# The interface between a nanobody and a DUF2513 protein

The target was a DUF2513 domain-containing protein from Negativicutes, or possibly one domain of it. Its site was mostly helical, with polar and charged residues alongside exposed leucines.

Target sequence: MKLNYDLIREILFKIEEISDGYTNYESQSFVEECFPEYPNNVVLYHLKYLRQSKLIEPMDSDWIIDLTPQGHEYLNNIRTDTAWSQVKTKIQPLGSVALSVVAEVAKSLALSKLGL

Starting nanobody (VHH) sequence: QVQLVESGGGSVQAGGSLRLSCAASGKLGDNYIVGWFRQAPGKEREGVAALMVFSRETYYADSVKGRFTVSLDNAKNTVYLQMNSLKPEDTALYYCAALRKGYGRGSDDDGLFYWGQGTQVTVSA

Predicted complex (target, then binder):
């Protein structure tokens, strides 16, 4: 399935919003309650991708507890709509890329503001 | 709000070393990029080195790669710039800077810069 980077960003925001560090959310319930506008299989596909990318925890089950430290950093790199729009412009011609590439593009744009 | 205070500037002969320190009054959270800028007389201010607080990844201007090292001591809340093999062209006023990334989605603000007052580095031939 082609990655939807906007959906990935929305999923990470939702997990950040609802997480208390303790509560387990079942993935099917999370999808149905938080993303009813998407087909369930699309959101579940992206949740699997986020686990494999180590951005959400736990990585070895269908539960959702929290963002990982790496997930927080990824989201912070693309948090504002301005930053996200700039990143999408840079990644669009690259086709389908790993989230590590998206993160590096975002870091490069931030560093350019520091003259680096 | 974060306040930054630099120290460690001074005069040194070419080939020498200096270590700049930047004490932060507030915690430098994971959403910060910290770094050093410099401004030589009659030139524009330029970025020298930066460190991503979360990952500890470091970045350098080409002119200083291999000679300068930026680091962060979390316990002291202090950013360092170790400068080795100094050259006369490194003479400048050096600023500590912190960029806080992101406020929240829907914000058009890409973050806030906090600046120190600067510390002078003079490298004589």
């Amino acid at each position: 399935m082609k990655l939807n980077y906007d959906l990935i960003r929305e999923i990470l925001f939702k997990i950040e919003e609802i997480s208390d560090g303790y509560t387990n959310y079942e993935s099917q319930s999370f999808v149905e309650e938080c993303f009813p506008e998407y087909p369930n299989n699309v959101v579940l596909y992206h949740l699997k991708y986020l686990r494999q990318s180590k951005l959400i925890e736990p990585m070895d089950s269908d539960w959702i507890i929290d963002l990982t430290p790496q997930g927080h950093e990824y989201l912070n790199n693309i948090r504002t709509d301005t930053a996200w729009s700039q990143v999408k412009t840079k990644i669009q011609p690259l086709g389908s890329v790993a989230l590590s590439v998206v993160a590096e593009v975002a870091k490069s744009l931030a560093l350019s503001k520091l003259g680096l | 709000q974060v306040q930054l205070v630099e120290s460690g500037g001074g005069s040194v002969q070419a080939g020498g070393s200096l270590r700049l320190s930047c004490a932060a009054s507030g915690k430098l959270g994971d959403n910060y990029i910290v770094g050093w800028f410099r401004q030589a007389p009659g030139k524009e201010r330029e970025g020298v080195a930066a460190l991503m607080v979360f990952s500890r990844e470091t970045y350098y201007a080409d002119s200083v790669k291999g000679r300068f090292t930026v680091s962060l001591d979390n316990a002291k809340n202090t950013v360092y710039l170790q400068m080795n093999s100094l050259k006369p062209e490194d003479t400048a006023l050096y600023y500590c800077a912190a960029l806080r990334k992101g406020y929240g989605r829907g914000s058009d603000d890409d973050g806030l810069f906090y600046w120190g007052q600067g510390t002078q580095v003079t490298v004589s031939a």

Numbering is sequential along each chain, not by an antibody scheme. All structures and changes in binding were computed by a model rather than observed experimentally. Each candidate was made by mutating the reference, meaning the best nanobody so far, and was compared with it.

## CDR2 and the target helices

The first candidate had leucine in place of Glu57 and aspartate in place of Gly106. Glu57, in the binding loop CDR2, had formed a salt bridge with target Lys107 near the like-charged Glu73, while Gly106, in CDR3, had grazed target Asp81. Given these mutations, the model expected diminished binding. No reliable pose emerged, so the loss of the salt bridge was only a possible cause.

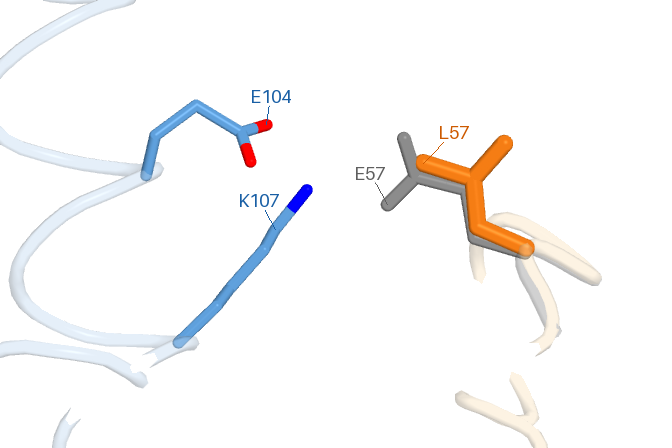
Leucine (orange) in place of Glu57 (gray) near target Glu104 and Lys107 (blue), with the candidate laid onto the reference pose. In every panel, a dashed line is a polar contact in that particular model; the description keeps to bonds found in a majority of the models.

Tryptophan was then put in place of Tyr59, which had rested against target Leu111. Upon this mutation, the complex was predicted to form less readily. The candidate could not be positioned with confidence, although the larger ring may have fitted poorly.

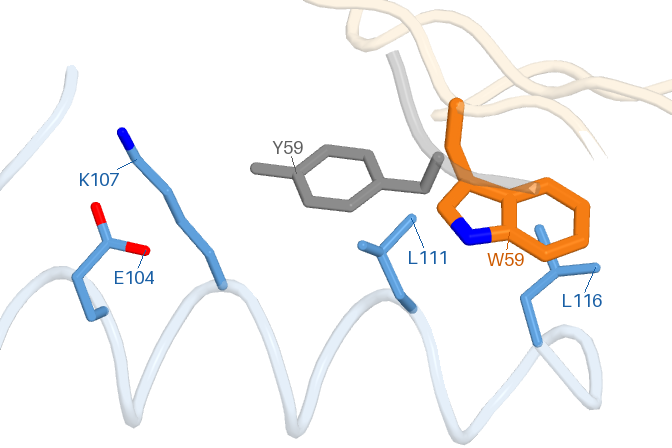
Tryptophan in place of Tyr59, with target Lys107, Leu111 and Leu116.

Isoleucine in place of Phe54 came with valine in place of Ser107, in CDR3. Phe54 had lain against target Pro69 and Glu73, and Ser107 had brushed target Thr80, Asp81 and Thr82. Carrying both, the modelled complex appeared less stable than the reference. Without a dependable structure, the cause remained open.

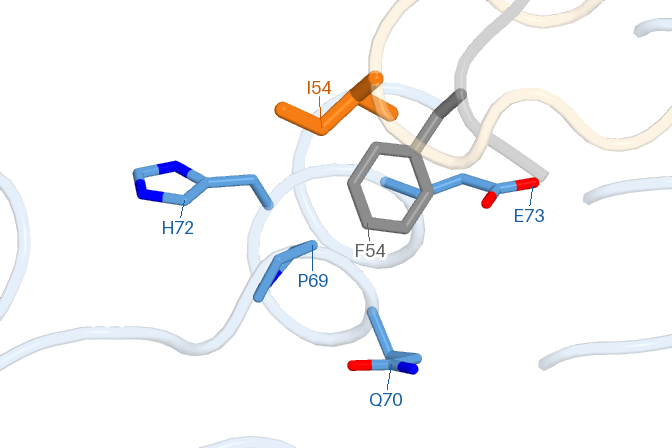
Isoleucine in place of Phe54, with target Pro69, His72 and Glu73.

## CDR3 and CDR2 along target residues 69 to 82

The next candidate had glutamine in place of Lys101 and threonine in place of Asp108, CDR3 residues that had hydrogen-bonded to target Asn77 and Thr82, respectively. Against the target, it was predicted to perform far better, and it became the reference. Gln101 kept the Asn77 bond and added packing against target Asn76, whereas Thr108 made no persistent contact. The backbone of binder Asp30 also gained a bond to Asn76. A neutral amide may have suited the two asparagines better than a charge, but neither mutation was tested alone.

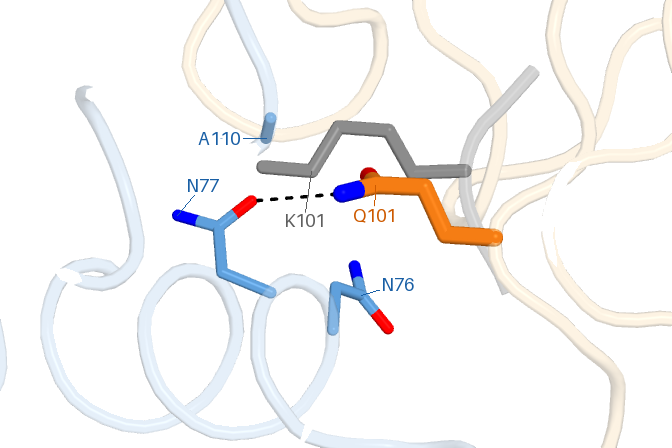
Glutamine in place of Lys101, with target Asn76, Asn77 and Ala110.

Phenylalanine in place of Met52 was paired with serine in place of Gly102. Met52 had contacted target Glu73, Lys107 and Leu111, and Gly102 had skimmed target Arg79 and Thr80. In the model, this candidate behaved as a weaker binder. Phe52 additionally reached target Ala110, but binder Ile33 lost that contact and binder Leu99 left target Leu114. Either this repacking or the loss of glycine's flexibility could have been responsible.

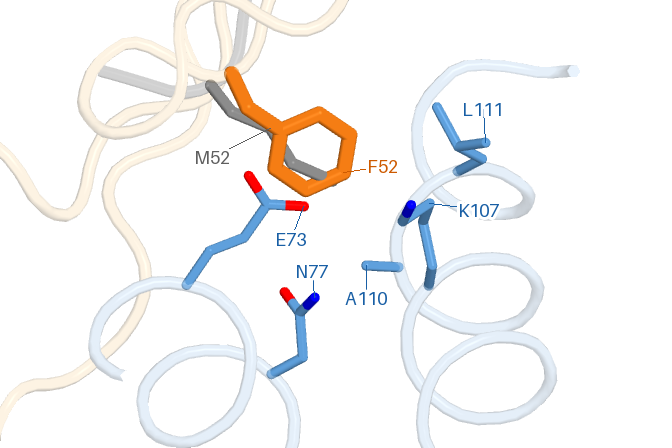
Phenylalanine in place of Met52, with target Glu73, Lys107, Ala110 and Leu111.

Aspartate was introduced in place of Gly104, which had lightly touched target Phe13 and Arg79. Given this mutation, binding was expected to diminish. Asp104 made only marginal contacts, while binder Arg105 gained a backbone bond to target Asp81 but approached the like-charged target Arg9. The loop may have needed the conformational freedom of glycine here.

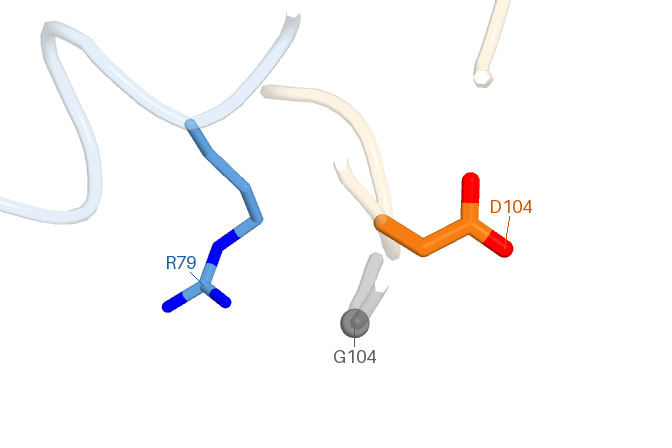
Aspartate in place of Gly104, with target Arg79.

Tryptophan in place of the same Gly104 was combined with asparagine in place of Ser107, which had grazed target Thr80 and Asp81. Upon these mutations, the complex was predicted to form far less readily. Neither new residue engaged the target firmly, and packing was lost between Leu99 and target Leu114 and between Gln101 and target Asn76. This again suggested a preference for glycine, although Asn107 may have contributed.

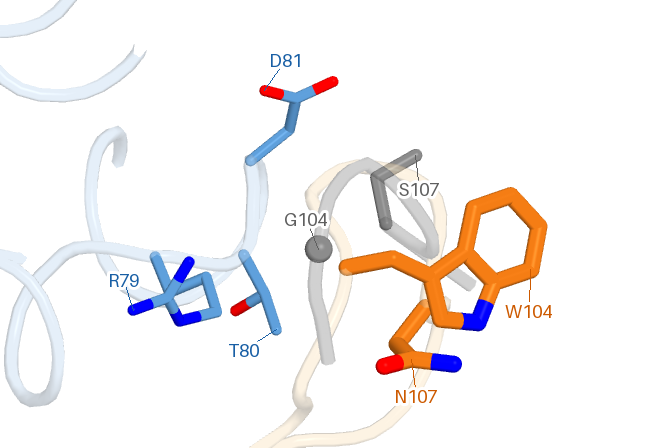
Tryptophan in place of Gly104 and asparagine in place of Ser107, with target Arg79, Thr80 and Asp81.

Phenylalanine in place of Met52 returned, now with alanine in place of Phe54. In the reference, Met52 lay against target Glu73, Lys107 and Leu111, and Phe54 against target Pro69 and His72. Carrying this pair, the modelled complex appeared far more stable, and the candidate became the reference. Phe52 again added target Ala110, Ala54 met target His72 and Glu73, and binder Ser55 settled against Glu73. Since Phe52 had made the same contacts alongside Ser102, either shrinking residue 54 helped CDR2 to seat, or the serine had masked a benefit of the ring.

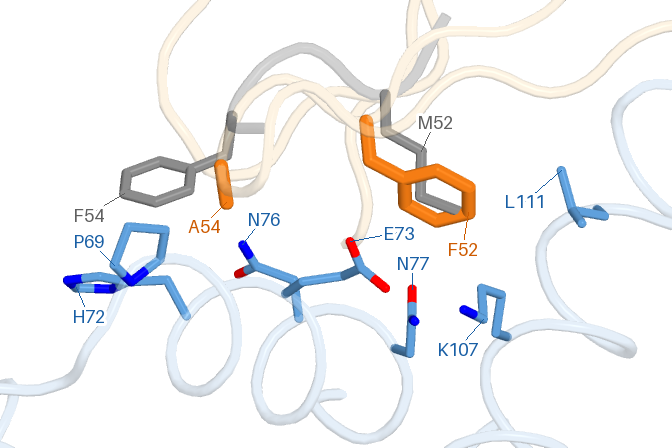
Phenylalanine in place of Met52 and alanine in place of Phe54, with target His72, Glu73, Lys107 and Leu111.

## Contacts around target Asn76 and Asn77

Arginine in place of Gln101 was tested with threonine in place of Arg105. Gln101 had engaged both target asparagines, while Arg105 had formed a salt bridge with target Glu10 and leaned on Phe13. Against the target, the candidate was predicted to perform far worse. Arg101 kept the asparagine contacts and added a salt bridge to target Glu73, but Thr105 retained only Phe13, and two positions further along CDR3 lost backbone bonds. The missing Glu10 bridge was a plausible, though unisolated, cause.

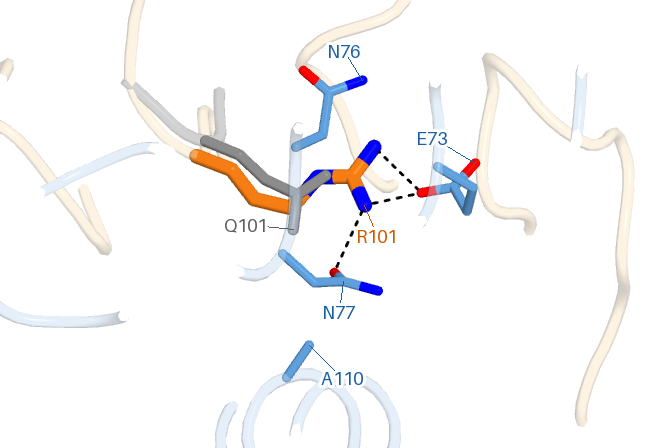
Arginine in place of Gln101, with target Glu73, Asn76 and Asn77.

Another candidate had histidine in place of Ser55 and leucine in place of Gln101, which had hydrogen-bonded to target Glu73 and Asn77, respectively. It behaved in the model as a severely compromised binder. His55 preserved its bond and reached target Pro69, whereas Leu101 touched Asn76 but could not bond to Asn77. That loss probably mattered, although the bulk of histidine could not be excluded.

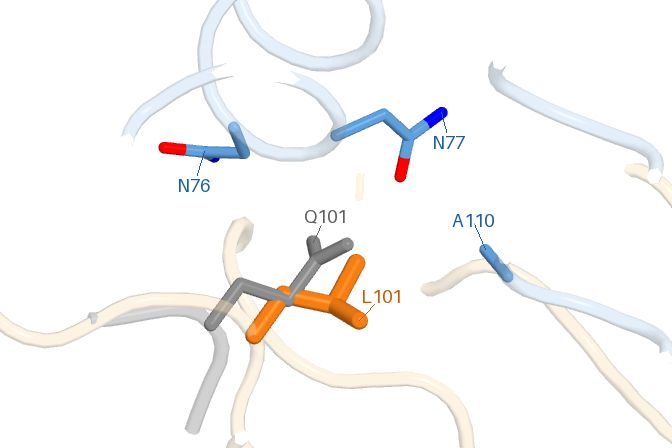
Leucine in place of Gln101, with target Asn76, Asn77 and Ala110.

In CDR1, valine was put in place of Asn31, which had scarcely touched target Asn76. Given this mutation, the model expected greatly diminished binding. Val31 had no lasting target contact. Binder Tyr32 gained a bond to target Asn77, but Asp30 lost its bond to target Asn76, and Phe52 withdrew from target Glu73 and Ala110. Asn31 therefore seemed to act indirectly, perhaps by shaping its loop.

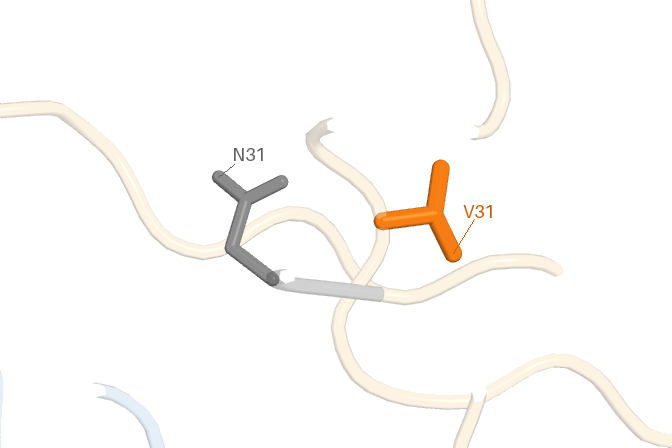
Valine in place of Asn31, with the reference laid onto the new pose and no target residue close enough to draw.

Lysine in place of Asp30 accompanied leucine in place of Phe52. Asp30 had bonded through its backbone to target Asn76, and Phe52 had spanned target Glu73, Lys107, Ala110 and Leu111. Upon these mutations, the complex was predicted to form less readily. Lys30 kept the bond and touched target His72, while Leu52 missed Ala110 and Leu111, making reduced hydrophobic packing the likelier explanation.

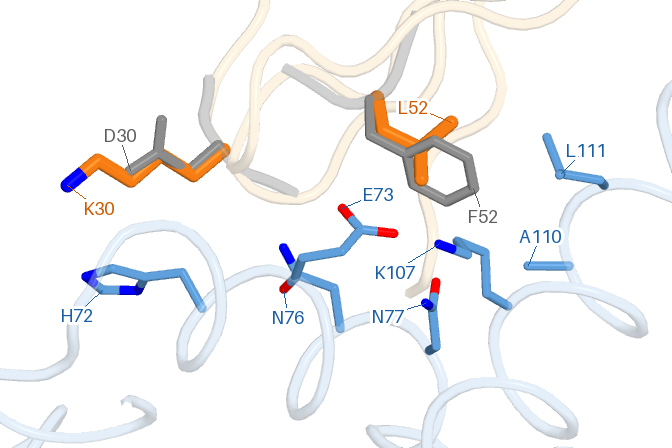
Lysine in place of Asp30 and leucine in place of Phe52, with target His72, Asn76, Ala110 and Leu111.

## CDR3 near target Thr82 and Lys113

Glycine in place of Arg105, the partner of target Glu10 and Phe13, came with serine in place of Asp110, which had touched target Thr82 and made a backbone bond to target Lys113. Carrying both, the modelled complex appeared far less stable than the reference. Gly105 had no steady contact, and Ser110 only brushed target Thr80 and Lys113. Removal of Arg105 had again coincided with a large decline, though again not in isolation.

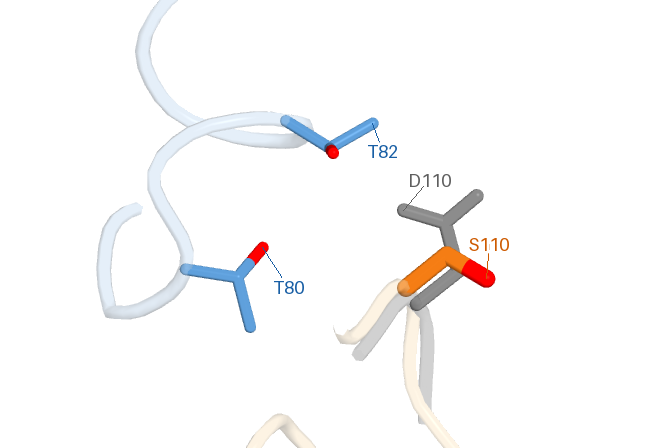
Serine in place of Asp110, with target Thr80 and Thr82.

Threonine in place of that same Asp110 was paired with glycine in place of Ser107, whose backbone had bonded to that of target Asp81. Against the target, this candidate was predicted to perform on par with the reference, which was retained. Thr110 made no stable contact and Gly107 only faint ones, while binder Arg105 gained a salt bridge to target Glu17, near the like-charged Lys14. The lost contacts were apparently either dispensable or compensated.

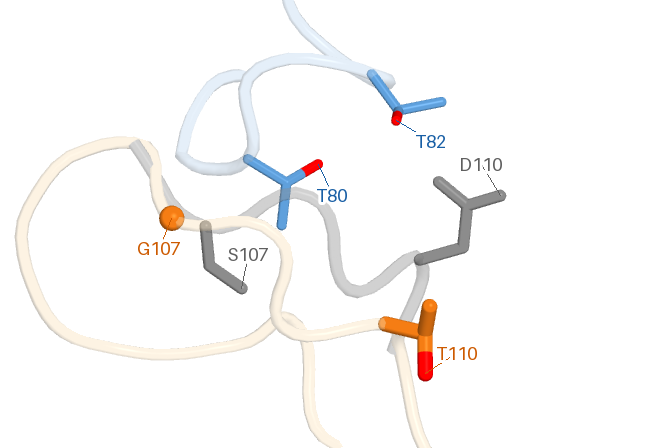
Glycine in place of Ser107 and threonine in place of Asp110, with target Thr80 and Thr82.

## The helical faces bearing target Glu73 and Leu114

Glutamate was introduced in place of both Asp30, with its backbone bond to target Asn76, and Ser55, with its hydrogen bond to target Glu73. The candidate behaved in the model as a much weaker binder. Glu30 kept its bond. Glu55 lay against target Pro69, Gln70 and Glu73, but exchanged a hydrogen bond for two neighbouring negative charges, the probable source of the penalty.

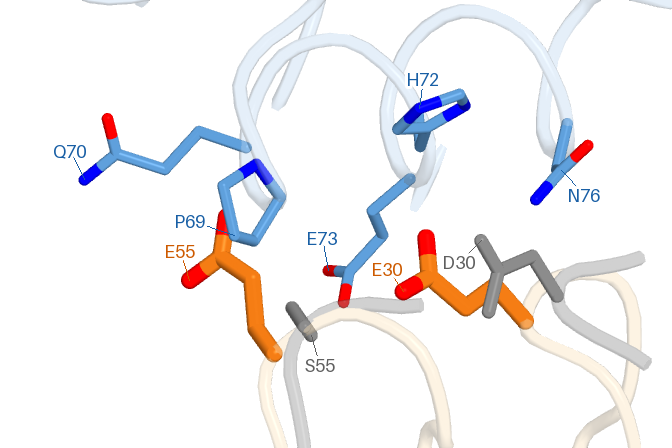
Glutamate in place of Asp30 and Ser55, with target Pro69, Gln70, Glu73 and Asn76.

Glycine was put in place of CDR3 Phe113, which had rested on target Lys113 and Leu114. Given this mutation, binding was expected to fall sharply. Gly113 made no sustained contact, and binder Ser107, Thr108 and Asp110 lost their backbone bonds to the target. The ring likely both buried nonpolar surface and braced the loop.

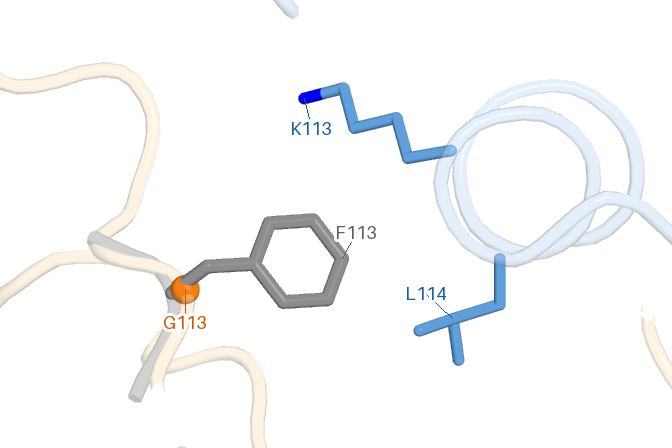
Glycine in place of Phe113, with target Lys113 and Leu114.

Asparagine in place of Asp30 removed the charge from a residue bonded through its backbone to target Asn76. Upon this mutation, the complex was predicted to form about as readily, and the reference stood. The bond persisted while CDR3 traded several contacts, consistent with a backbone interaction that did not require the charge.

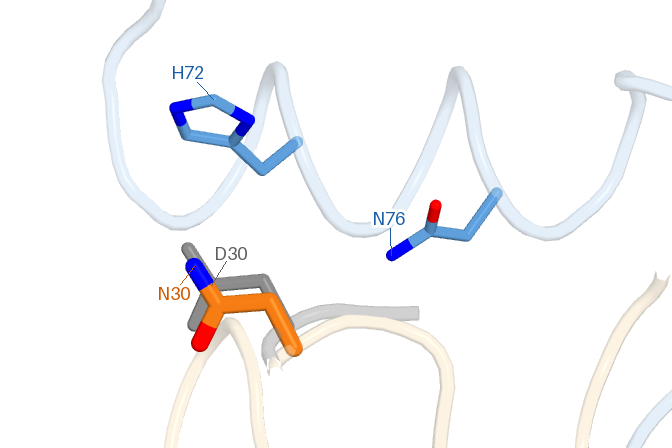
Asparagine in place of Asp30, with target His72 and Asn76.

Threonine was tested in place of Ser55, which had both touched and hydrogen-bonded to target Glu73. Carrying this mutation, the modelled complex appeared more stable, and the candidate became the reference. Thr55 kept those interactions and added packing against target Pro69 and Gln70. Its extra methyl group plausibly extended the contact while preserving the hydroxyl, without the charge of glutamate or the bulk of histidine.

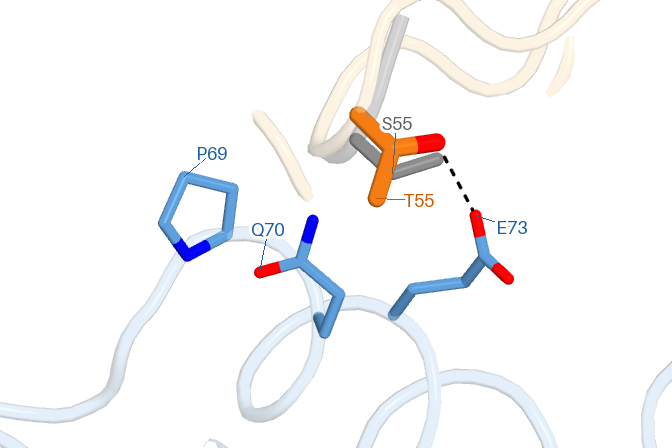
Threonine in place of Ser55, with target Pro69, Gln70 and Glu73.

## The interface as a whole

This last candidate was the best overall and was predicted to bind far better than the starting nanobody. It carried phenylalanine in place of Met52, alanine in place of Phe54, threonine in place of Ser55, glutamine in place of Lys101 and threonine in place of Asp108.

Final sequence: QVQLVESGGGSVQAGGSLRLSCAASGKLGDNYIVGWFRQAPGKEREGVAALFVATRETYYADSVKGRFTVSLDNAKNTVYLQMNSLKPEDTALYYCAALRQGYGRGSTDDGLFYWGQGTQVTVSA

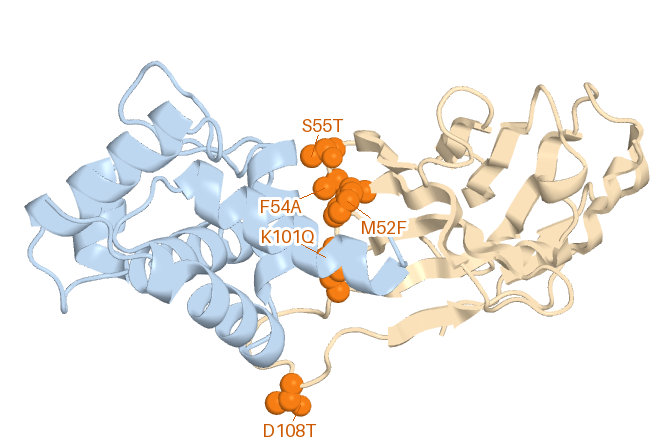
The final complex, with the target pale blue, the nanobody pale orange and side chains that differ from the start as orange spheres.

In CDR2, the predictions favored an aromatic ring at position 52, reaching target Ala110 and Leu111, combined with a small residue at 54. They preferred a compact hydroxyl-bearing residue at 55 beside target Glu73, and retained Glu57 and Tyr59 facing target Lys107 and Leu111. In CDR3, they favored a neutral amide at 101 against target Asn76 and Asn77 (tested together with Thr108), arginine at 105 for target Glu10 and Phe13, and phenylalanine at 113, which joined binder Ile33 and framework Phe37 around target Leu114.

Binder positions 30, 107 and 110 tolerated some substitutions. The predictions argued most directly against valine at 31, tryptophan at 59, aspartate in place of Gly104 and removal of the ring at 113. On the weaker evidence of paired mutations, they also disfavored an acid at 55, leucine at 52 or 101, and the loss of Arg105.